Substitutions in a nanobody directed at YaaA

The binder covered a surface of YaaA, an S4 domain-containing protein from the Terrabacteria group, that ran from the N-terminal strand, across a loop and a helix bearing aromatic side chains, to a strand near the C-terminus. Every structure and every statement about binding here came from computation, with nothing measured experimentally.

Target: MEQTVTIKTETITLGQLLKLVQLIDTGGAAKWFLQEYNVLVNGERETRRGRKLKDGDRVDVEQIGTFVVVRAE

Starting nanobody: QVQLVESGGGLVQPGGSLRLSCAASGSISSLVRVGWYRQAPGEQRESVASMIPGGRAHYADSVKGRFTISRDNAKNTVALQMNSLKPEDTAVYYCHAVRLGRTGTDSYWGQGTQVTVSS

Modelled complex:
């Protein structure tokens, strides 16, 4: 399954994306989540919650789905 | 739409146990995240326990080792087993669930159930 995630800013962080789609409820939980789940950004494993995401970036979260960042402008 | 109804709250002595249950009106397997939150008077609502696909559970540090979240897809319920209860566990406990869509994420809350641990 794939979800379009619309952002109003130029970028958001991976931790902010996970919170926005409610896979986590606090920024503190992002570190735990990224250690427990295989998360790919544009096909590469990412473990840093501060990774910046921009228009067109694809985030694959194992067993859950894919999130595609789209900038609203 | 998903409706969530909690049950199992009540009054219990310190050191006691309680099992909360949350019944969902829709299929629980369609929910990407299920969990329990609590709110004591004058406090902010805090996450207690949650599960996502793969059966992985995450707990607040204050409840690790004492509380266990589980789900029963056949009965369409989520449970919170609370052992070794303390007065600081006194709160209204809320069931919470998340459903992912193609363009948005839906969040659902129960009405809450009171847990009181007397000292």
């Amino acid at each position: 399954m794939e979800q379009t995630v619309t952002i109003k800013t130029e970028t958001i962080t991976l931790g902010q994306l996970l919170k926005l789609v409610q896979l986590i409820d606090t920024g503190g939980a992002a570190k735990w989540f990224l250690q427990e789940y295989n998360v790919l950004v544009n096909g590469e494993r990412e473990t840093r919650r501060g990774r910046k995401l921009k228009d067109g970036d694809r985030v694959d979260v194992e067993q859950i789905g894919t999130f595609v960042v789209v900038r609203a402008e | 739409q998903v409706q969530l109804v909690e049950s199992g709250g009540g009054l219990v002595q310190p050191g006691g146990s309680l099992r909360l249950s949350c019944a969902a009106s829709g299929s629980i397997s369609s929910l990407v995240r299920v969990g329990w939150y609590r709110q004591a008077p004058g406090e902010q609502r805090e996450s207690v326990a949650s599960m996502i696909p793969g059966g992985r559970a995450h707990y607040a540090d204050s409840v690790k080792g004492r509380f266990t979240i589980s789900r029963d897809n056949a009965k369409n319920t989520v449970a919170l087993q609370m052992n070794s209860l303390k007065p600081e566990d006194t709160a209204v406990y809320y069931c919470h669930a998340v459903r992912l869509g193609r363009t948005g994420t839906d969040s659902y809350w129960g009405q809450g159930t009171q847990v009181t641990v007397s000292s």

Residues are numbered sequentially along each chain, without an antibody numbering scheme, and belong to the binder unless marked as the target's. In the starting model, CDR3 lay along the target's N-terminal strand and CDR2 against its aromatic helix, while CDR1 and the framework met the loop around target L23 and D25. The starting nanobody served as the current lead until a design surpassed it.

1. G101P+T105S+S107D altered CDR3, where the G101 backbone and T105 both hydrogen-bonded to target Q3. T105 also packed against target V21 and Q22, and S107 grazed the latter. The design showed a loss of predicted affinity and had no reliable docked pose. Proline restricts the backbone and serine lacks threonine's methyl group, so either could have unsettled the loop, but no substitution was tested separately.

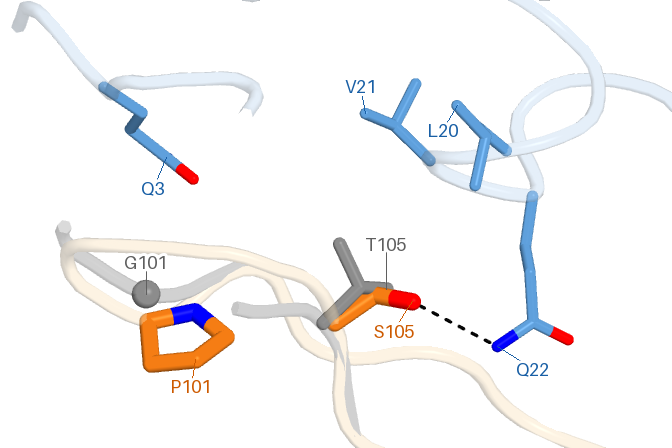
T105S and G101P near target Q3, L20, V21 and Q22, with old side chains gray, new ones orange and target residues blue. These views use one predicted model apiece and draw its polar contacts as dashes; the text counts only contacts that most of the models share.

2. In G54F+R56K+L100F, G54 had only brushed target Q63, and L100 had rested on target M1 and F67. R56 had packed on target Y37, hydrogen-bonded to the target E36 backbone and formed a salt bridge with target E62. The modelled association seemed to deteriorate. F54 lay against target Q63 and F100 added target V21, L23 and I64, but K56 kept only glancing contacts, and V32 and P53 lost their packing. The larger ring at 100 may have displaced its neighbours, and lysine may have been a poor replacement for the broad guanidinium group.

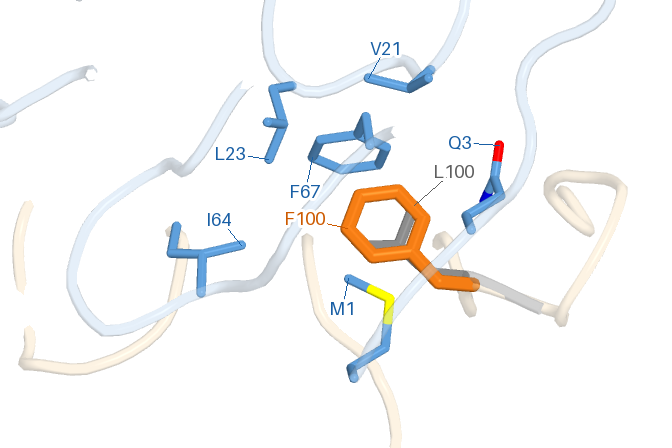
L100F among target M1, Q3, V21, L23, I64 and F67.

3. G54R put a long, charged side chain on the CDR2 glycine that skimmed target Q63. What it produced was essentially unaltered predicted binding, and it was not retained. R54 packed against that glutamine and CDR3 gained hydrogen bonds, while P53 and R56 gave up some contacts. The position apparently had room for bulk but little to gain from arginine.

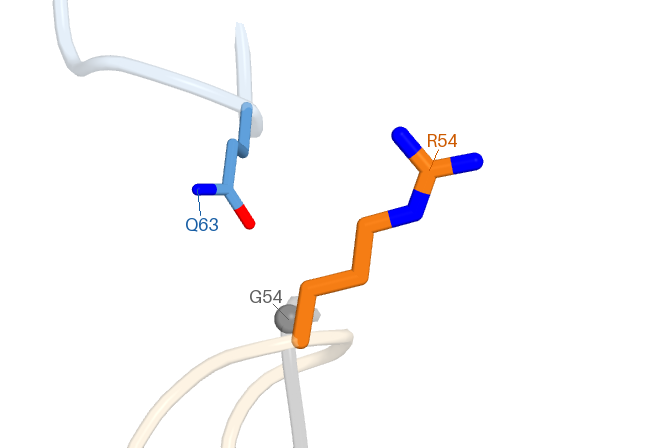
G54R beside target Q63.

4. I52R+G104A+T105I replaced an isoleucine lying on target F33 and Y37, along with two CDR3 residues that hydrogen-bonded to target Q3. By the calculation, this variant may well bind far less tightly than the current lead, and its placement was uncertain. A charge pushed into a largely hydrophobic patch and the loss of the T105 hydroxyl were both plausible causes.

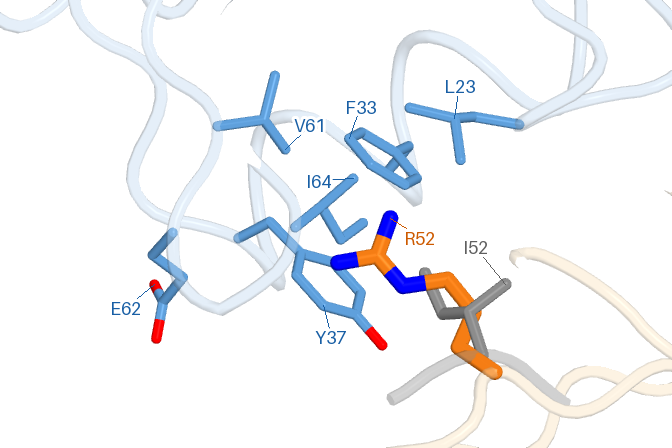
I52R, with the variant laid onto the earlier design's pose, near target L23, F33, Y37, V61, E62 and I64.

5. V32Y+R56D+R102Q changed the valine that packed on target L23 and I64, the arginine paired with target E62, and a residue whose backbone bonded to that of target T4. Predicted affinity fell sharply, and no convincing complex emerged. Tyrosine may have been too large for the valine's space, and aspartate would be expected to sit badly near target E36 and E62.

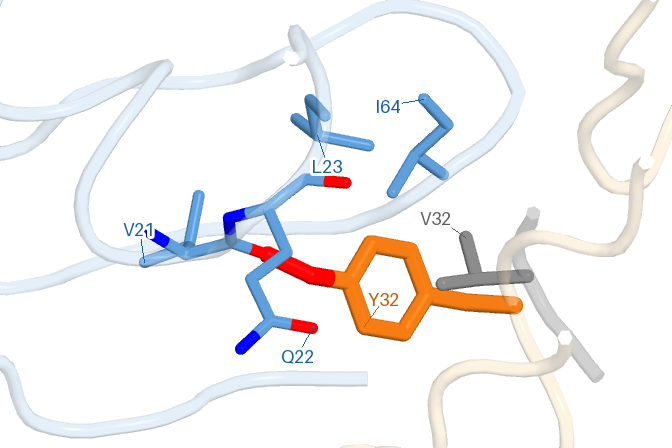
V32Y near target V21, Q22, L23 and I64.

6. R33N+S107K replaced the CDR1 arginine, which lay on target L23 and formed a salt bridge with target D25, and the serine at the edge of target Q22. The computed association seemed to deteriorate severely, leaving no trustworthy pose. Asparagine has neither arginine's reach nor its charge, which made position 33 the likelier cause, though K107 could have contributed.

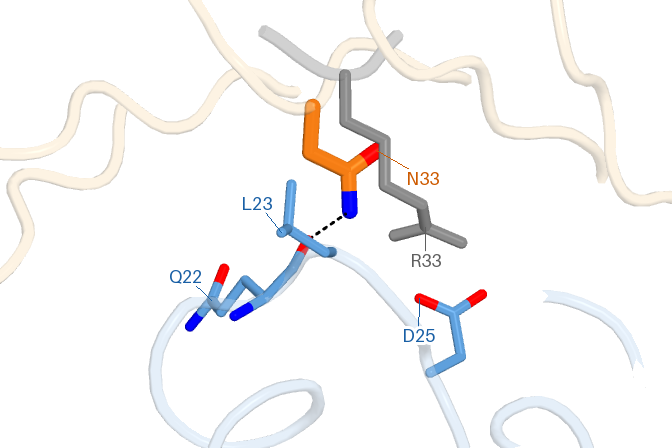
R33N near target Q22, L23 and D25.

7. P53N+R102Y changed a proline that packed on target I64 and bonded through its backbone to target Y37, plus the arginine whose main chain paired with target T4. The result was about the same predicted binding, so the current lead stayed. N53 scarcely reached target Y37, Y102 kept the main-chain bond, and R56 switched its salt bridge from target E62 to E36. The proline's contacts seemed dispensable, unless the tyrosine compensated for them.

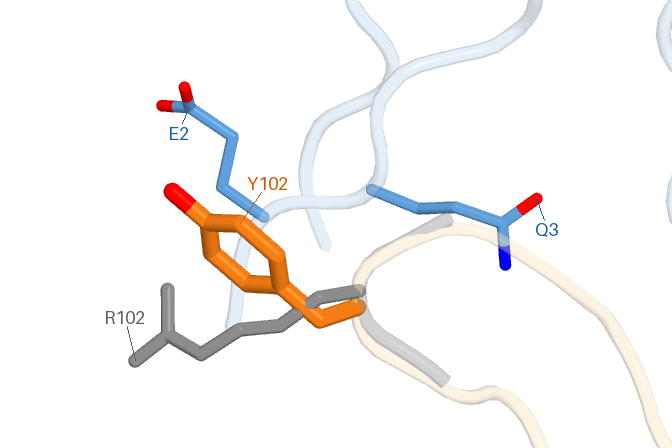
R102Y beside target E2 and Q3.

8. L100M exchanged the leucine on target M1 and F67 for an unbranched hydrophobic residue. Taken alone, this variant may well bind less tightly than the current lead, according to the model. M100 touched the same residues, while the distant R56 traded its earlier contacts for a salt bridge with target E36. The local contacts did not explain the loss, although methionine's flexibility might have carried a cost.

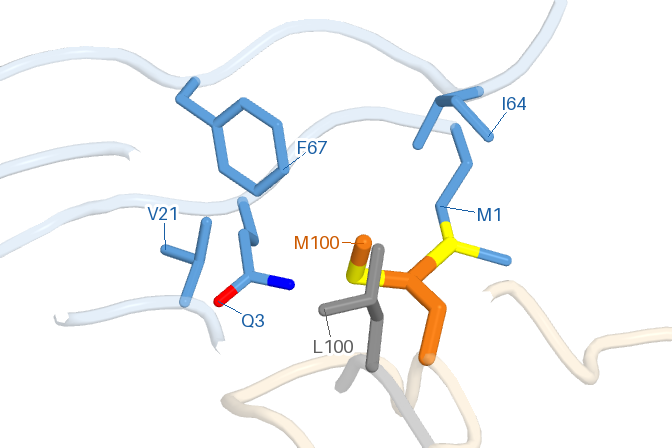
L100M among target M1, Q3, V21, I64 and F67.

9. R33G removed the side chain that packed on target L23 and paired with target D25. Predicted affinity dropped steeply, and the binder could not be placed with confidence. This single substitution supported the suspicion from design 6. Arginine probably supplied both an aliphatic stem for the leucine and a charge for the aspartate, and glycine may also have loosened CDR1.

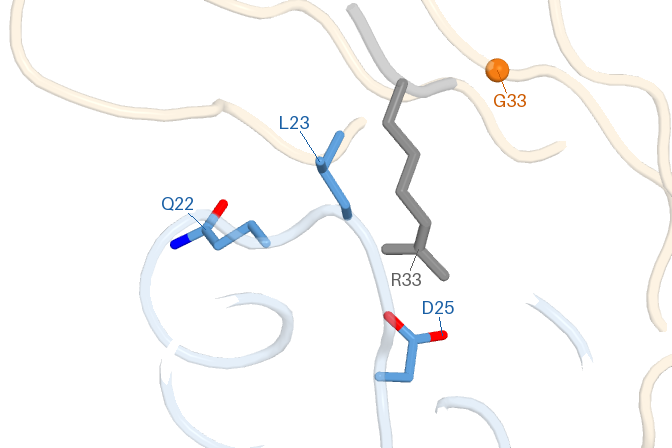
R33G near target Q22, L23 and D25.

10. L31F+G104S combined a CDR1 position that had no persistent target contact with a glycine whose backbone bonded to target Q3. The modelled association seemed to improve, and this design became the current lead. F31 stayed off the target and S104 kept the same bond, but I52 gained packing on target L23 and I64. An indirect effect on loop shape was plausible, though neither substitution could be credited alone.

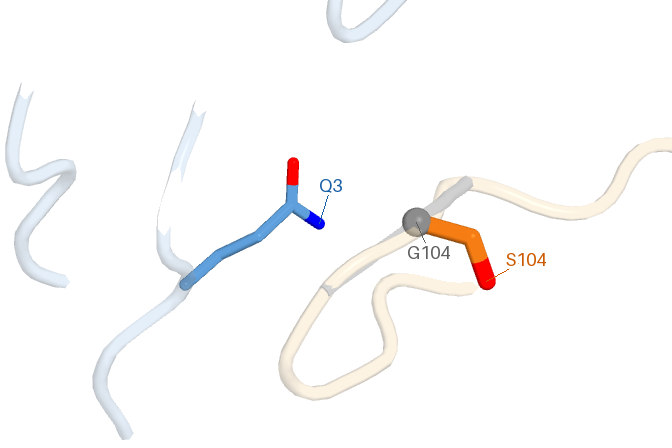
G104S beside target Q3.

11. P53I replaced the CDR2 proline, whose contact in the current lead was a backbone hydrogen bond to target Y37. It produced tighter predicted binding and was carried forward with L31F+G104S. I53 kept that bond and added no contact of its own, while I52 gained target W32 and lost target I64. Since asparagine here had brought no gain in design 7, removing the proline ring was perhaps not enough, and a branched hydrophobic residue may have seated the loop better.

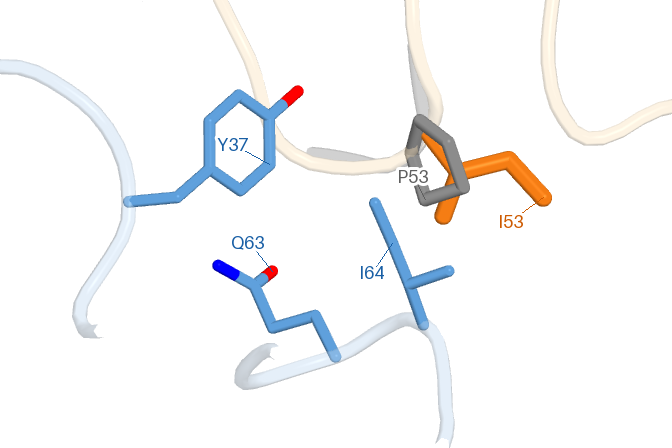
P53I near target Y37, Q63 and I64.

12. L100P+S104R+S107N altered the leucine on target M1 and F67, the serine bonded through its backbone to target Q3, and the serine grazing target Q22. The calculation suggested that this variant may well bind much less tightly than the current lead. R104 kept the backbone bond and N107 gained a hydrogen bond to target Q22, but P100 no longer reached target F67, and I52 left target L23. The new polar contact apparently could not make up for poorer hydrophobic packing.

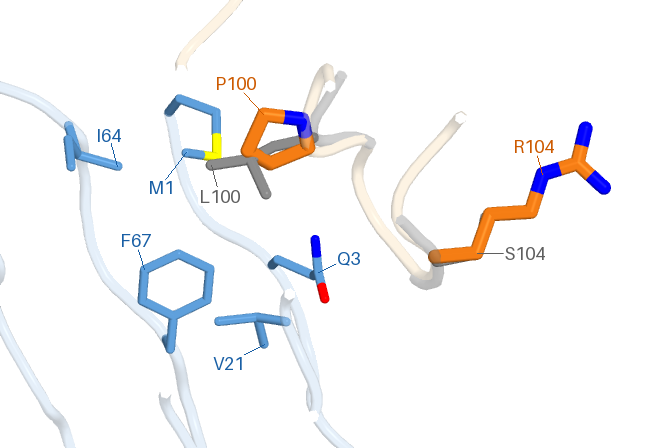
L100P and S104R near target M1, Q3, V21, I64 and F67.

13. V32F+I52L+T105A touched all three loops. V32 had packed on target L23 and I64, I52 on target L23, W32, F33 and Y37, and T105 on target V21 and Q22 while bonding to target Q3. There was a large loss of predicted affinity, with no dependable pose. As in design 5, an aromatic ring at 32 may have been too bulky, but the altered shape at 52 or the missing hydroxyl at 105 could also have been responsible.

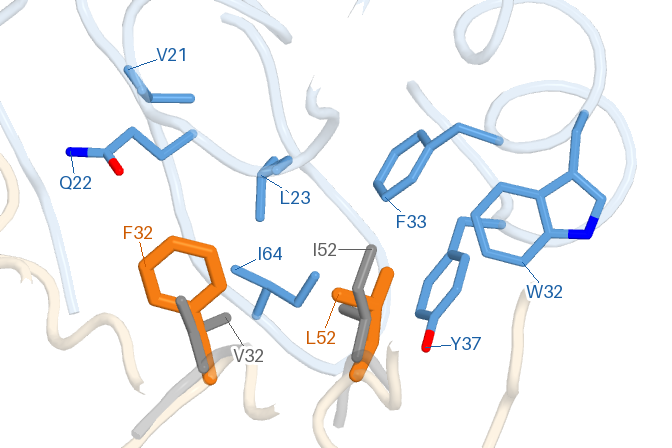
I52L and V32F near target V21, Q22, L23, W32, F33, Y37 and I64.

14. G55D+R56N+R102W changed a glycine whose backbone bonded to target Y37, the arginine now resting on target E36, and the residue paired with the target T4 backbone. The computed association seemed to deteriorate greatly. W102 kept its bond, and N56 both packed on and hydrogen-bonded to target Y37. However, D55 made no lasting contact, and I52 lost target L23 and its own backbone bond to target Y37. The CDR2 turn may have needed glycine, and the shift toward negative charge probably suited the nearby target glutamates poorly.

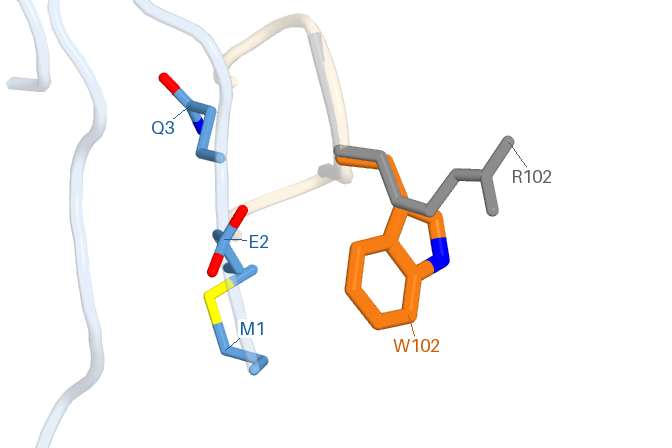
R102W beside target M1, E2 and Q3.

15. G55Q+H58W replaced the same glycine and the histidine that lay against target W32. It produced weaker predicted binding, even though W58 extended to target A29 and R56 recovered its starting contacts. Q55 did not engage the target, and I52 suffered the same losses as in design 14. Seeing this with both a neutral and an acidic residue at 55 suggested that adding a side chain there distorted the turn.

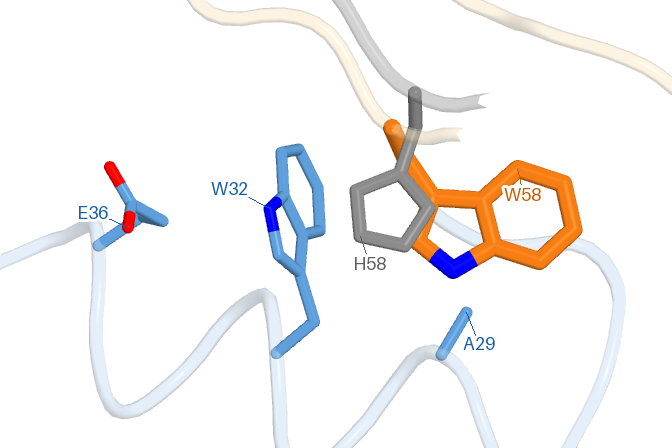
H58W near target A29, W32 and E36.

16. G55D+T105D placed aspartates at the glycine bonded to target Y37 and at the threonine that met target Q3, V21 and Q22. In the model, this variant may well bind far less tightly than the current lead. Neither aspartate held a contact, G101 lost its bond to target Q3, and both R33 and I52 came off target L23. Besides the likely disturbance of CDR2, a carboxylate was probably a poor fit where threonine had served both polar and nonpolar partners.

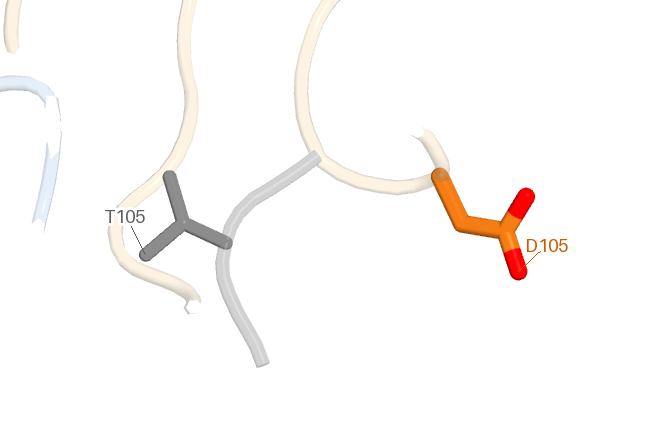
T105D, with the old binder laid onto the new pose and no target residue close enough to be drawn.

17. R102Y was tested by itself, at the position bonded backbone to backbone with target T4. Predicted affinity was on a par with the current lead, which was kept. Y102 preserved the bond and nothing else shifted. Together with designs 7 and 14, this suggested that the contact depended little on the side chain.

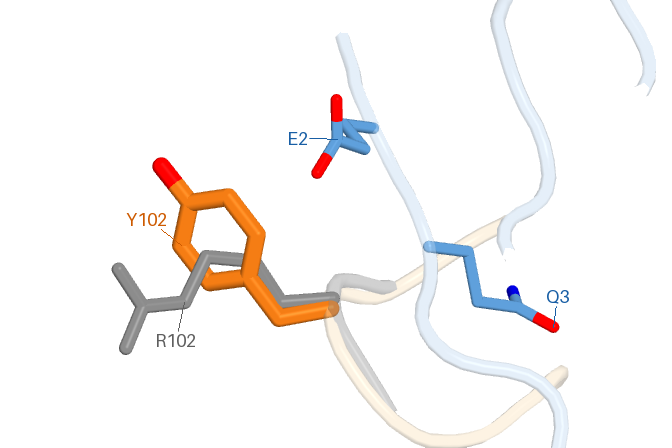
R102Y next to target E2 and Q3.

18. I52W+H96S+V98Q changed the isoleucine on target L23, W32, F33 and Y37, together with H96, which brushed target Q22, and V98, which packed on it. The modelled association seemed to improve, and the design became the current lead. W52 packed on all four of the isoleucine's partners, added target I64 and hydrogen-bonded to the target L23 backbone. S96 had no regular contact and Q98 only a faint one, while V32 lost target L23 and G55 its bond to target Y37. The indole, with a broad face and an NH donor, was the likeliest source of the gain, though it was never tested alone.

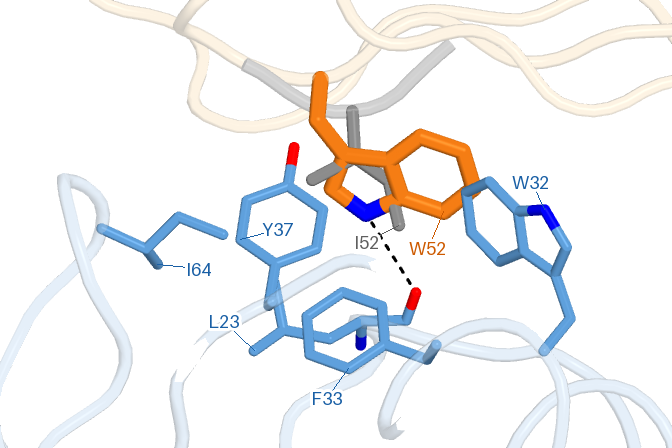
I52W among target L23, W32, F33, Y37 and I64.

The best design overall was design 18, carrying L31F+I52W+P53I+H96S+V98Q+G104S. Its predicted binding was far better than that of the starting nanobody, and its interface was modelled with confidence.

Final nanobody: QVQLVESGGGLVQPGGSLRLSCAASGSISSFVRVGWYRQAPGEQRESVASMWIGGRAHYADSVKGRFTISRDNAKNTVALQMNSLKPEDTAVYYCSAQRLGRTSTDSYWGQGTQVTVSS

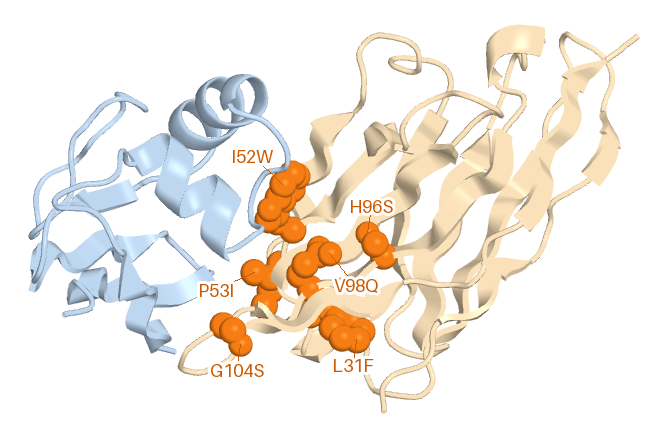
The whole final complex, with the target pale blue, the binder pale orange and side chains that differ from the start as orange spheres.

The predictions favored a binder that filled the hydrophobic patch of target L23, W32, F33, Y37 and I64. Tryptophan at 52 did so in the best design, flanked by a compact valine at 32, isoleucine at 53 and histidine at 58. They also favored R33, which joined the binder's framework Y37 in holding target D25, and R56 near target E36 and E62. In CDR3, they preferred leucine at 100 against target M1 and F67, backbone bonds from 101, 102 and 104 to target Q3 and T4, and threonine at 105 for its hydroxyl and methyl groups. Positions 54 and 102 tolerated the large side chains tested singly, without benefit.

The clearest predicted liabilities were removing the R33 side chain and, less severely, putting methionine at 100. On evidence from combined substitutions only, the predictions also argued against aromatics at 32, arginine at 52, replacing G55, R56 or T105, and proline at 100 or 101.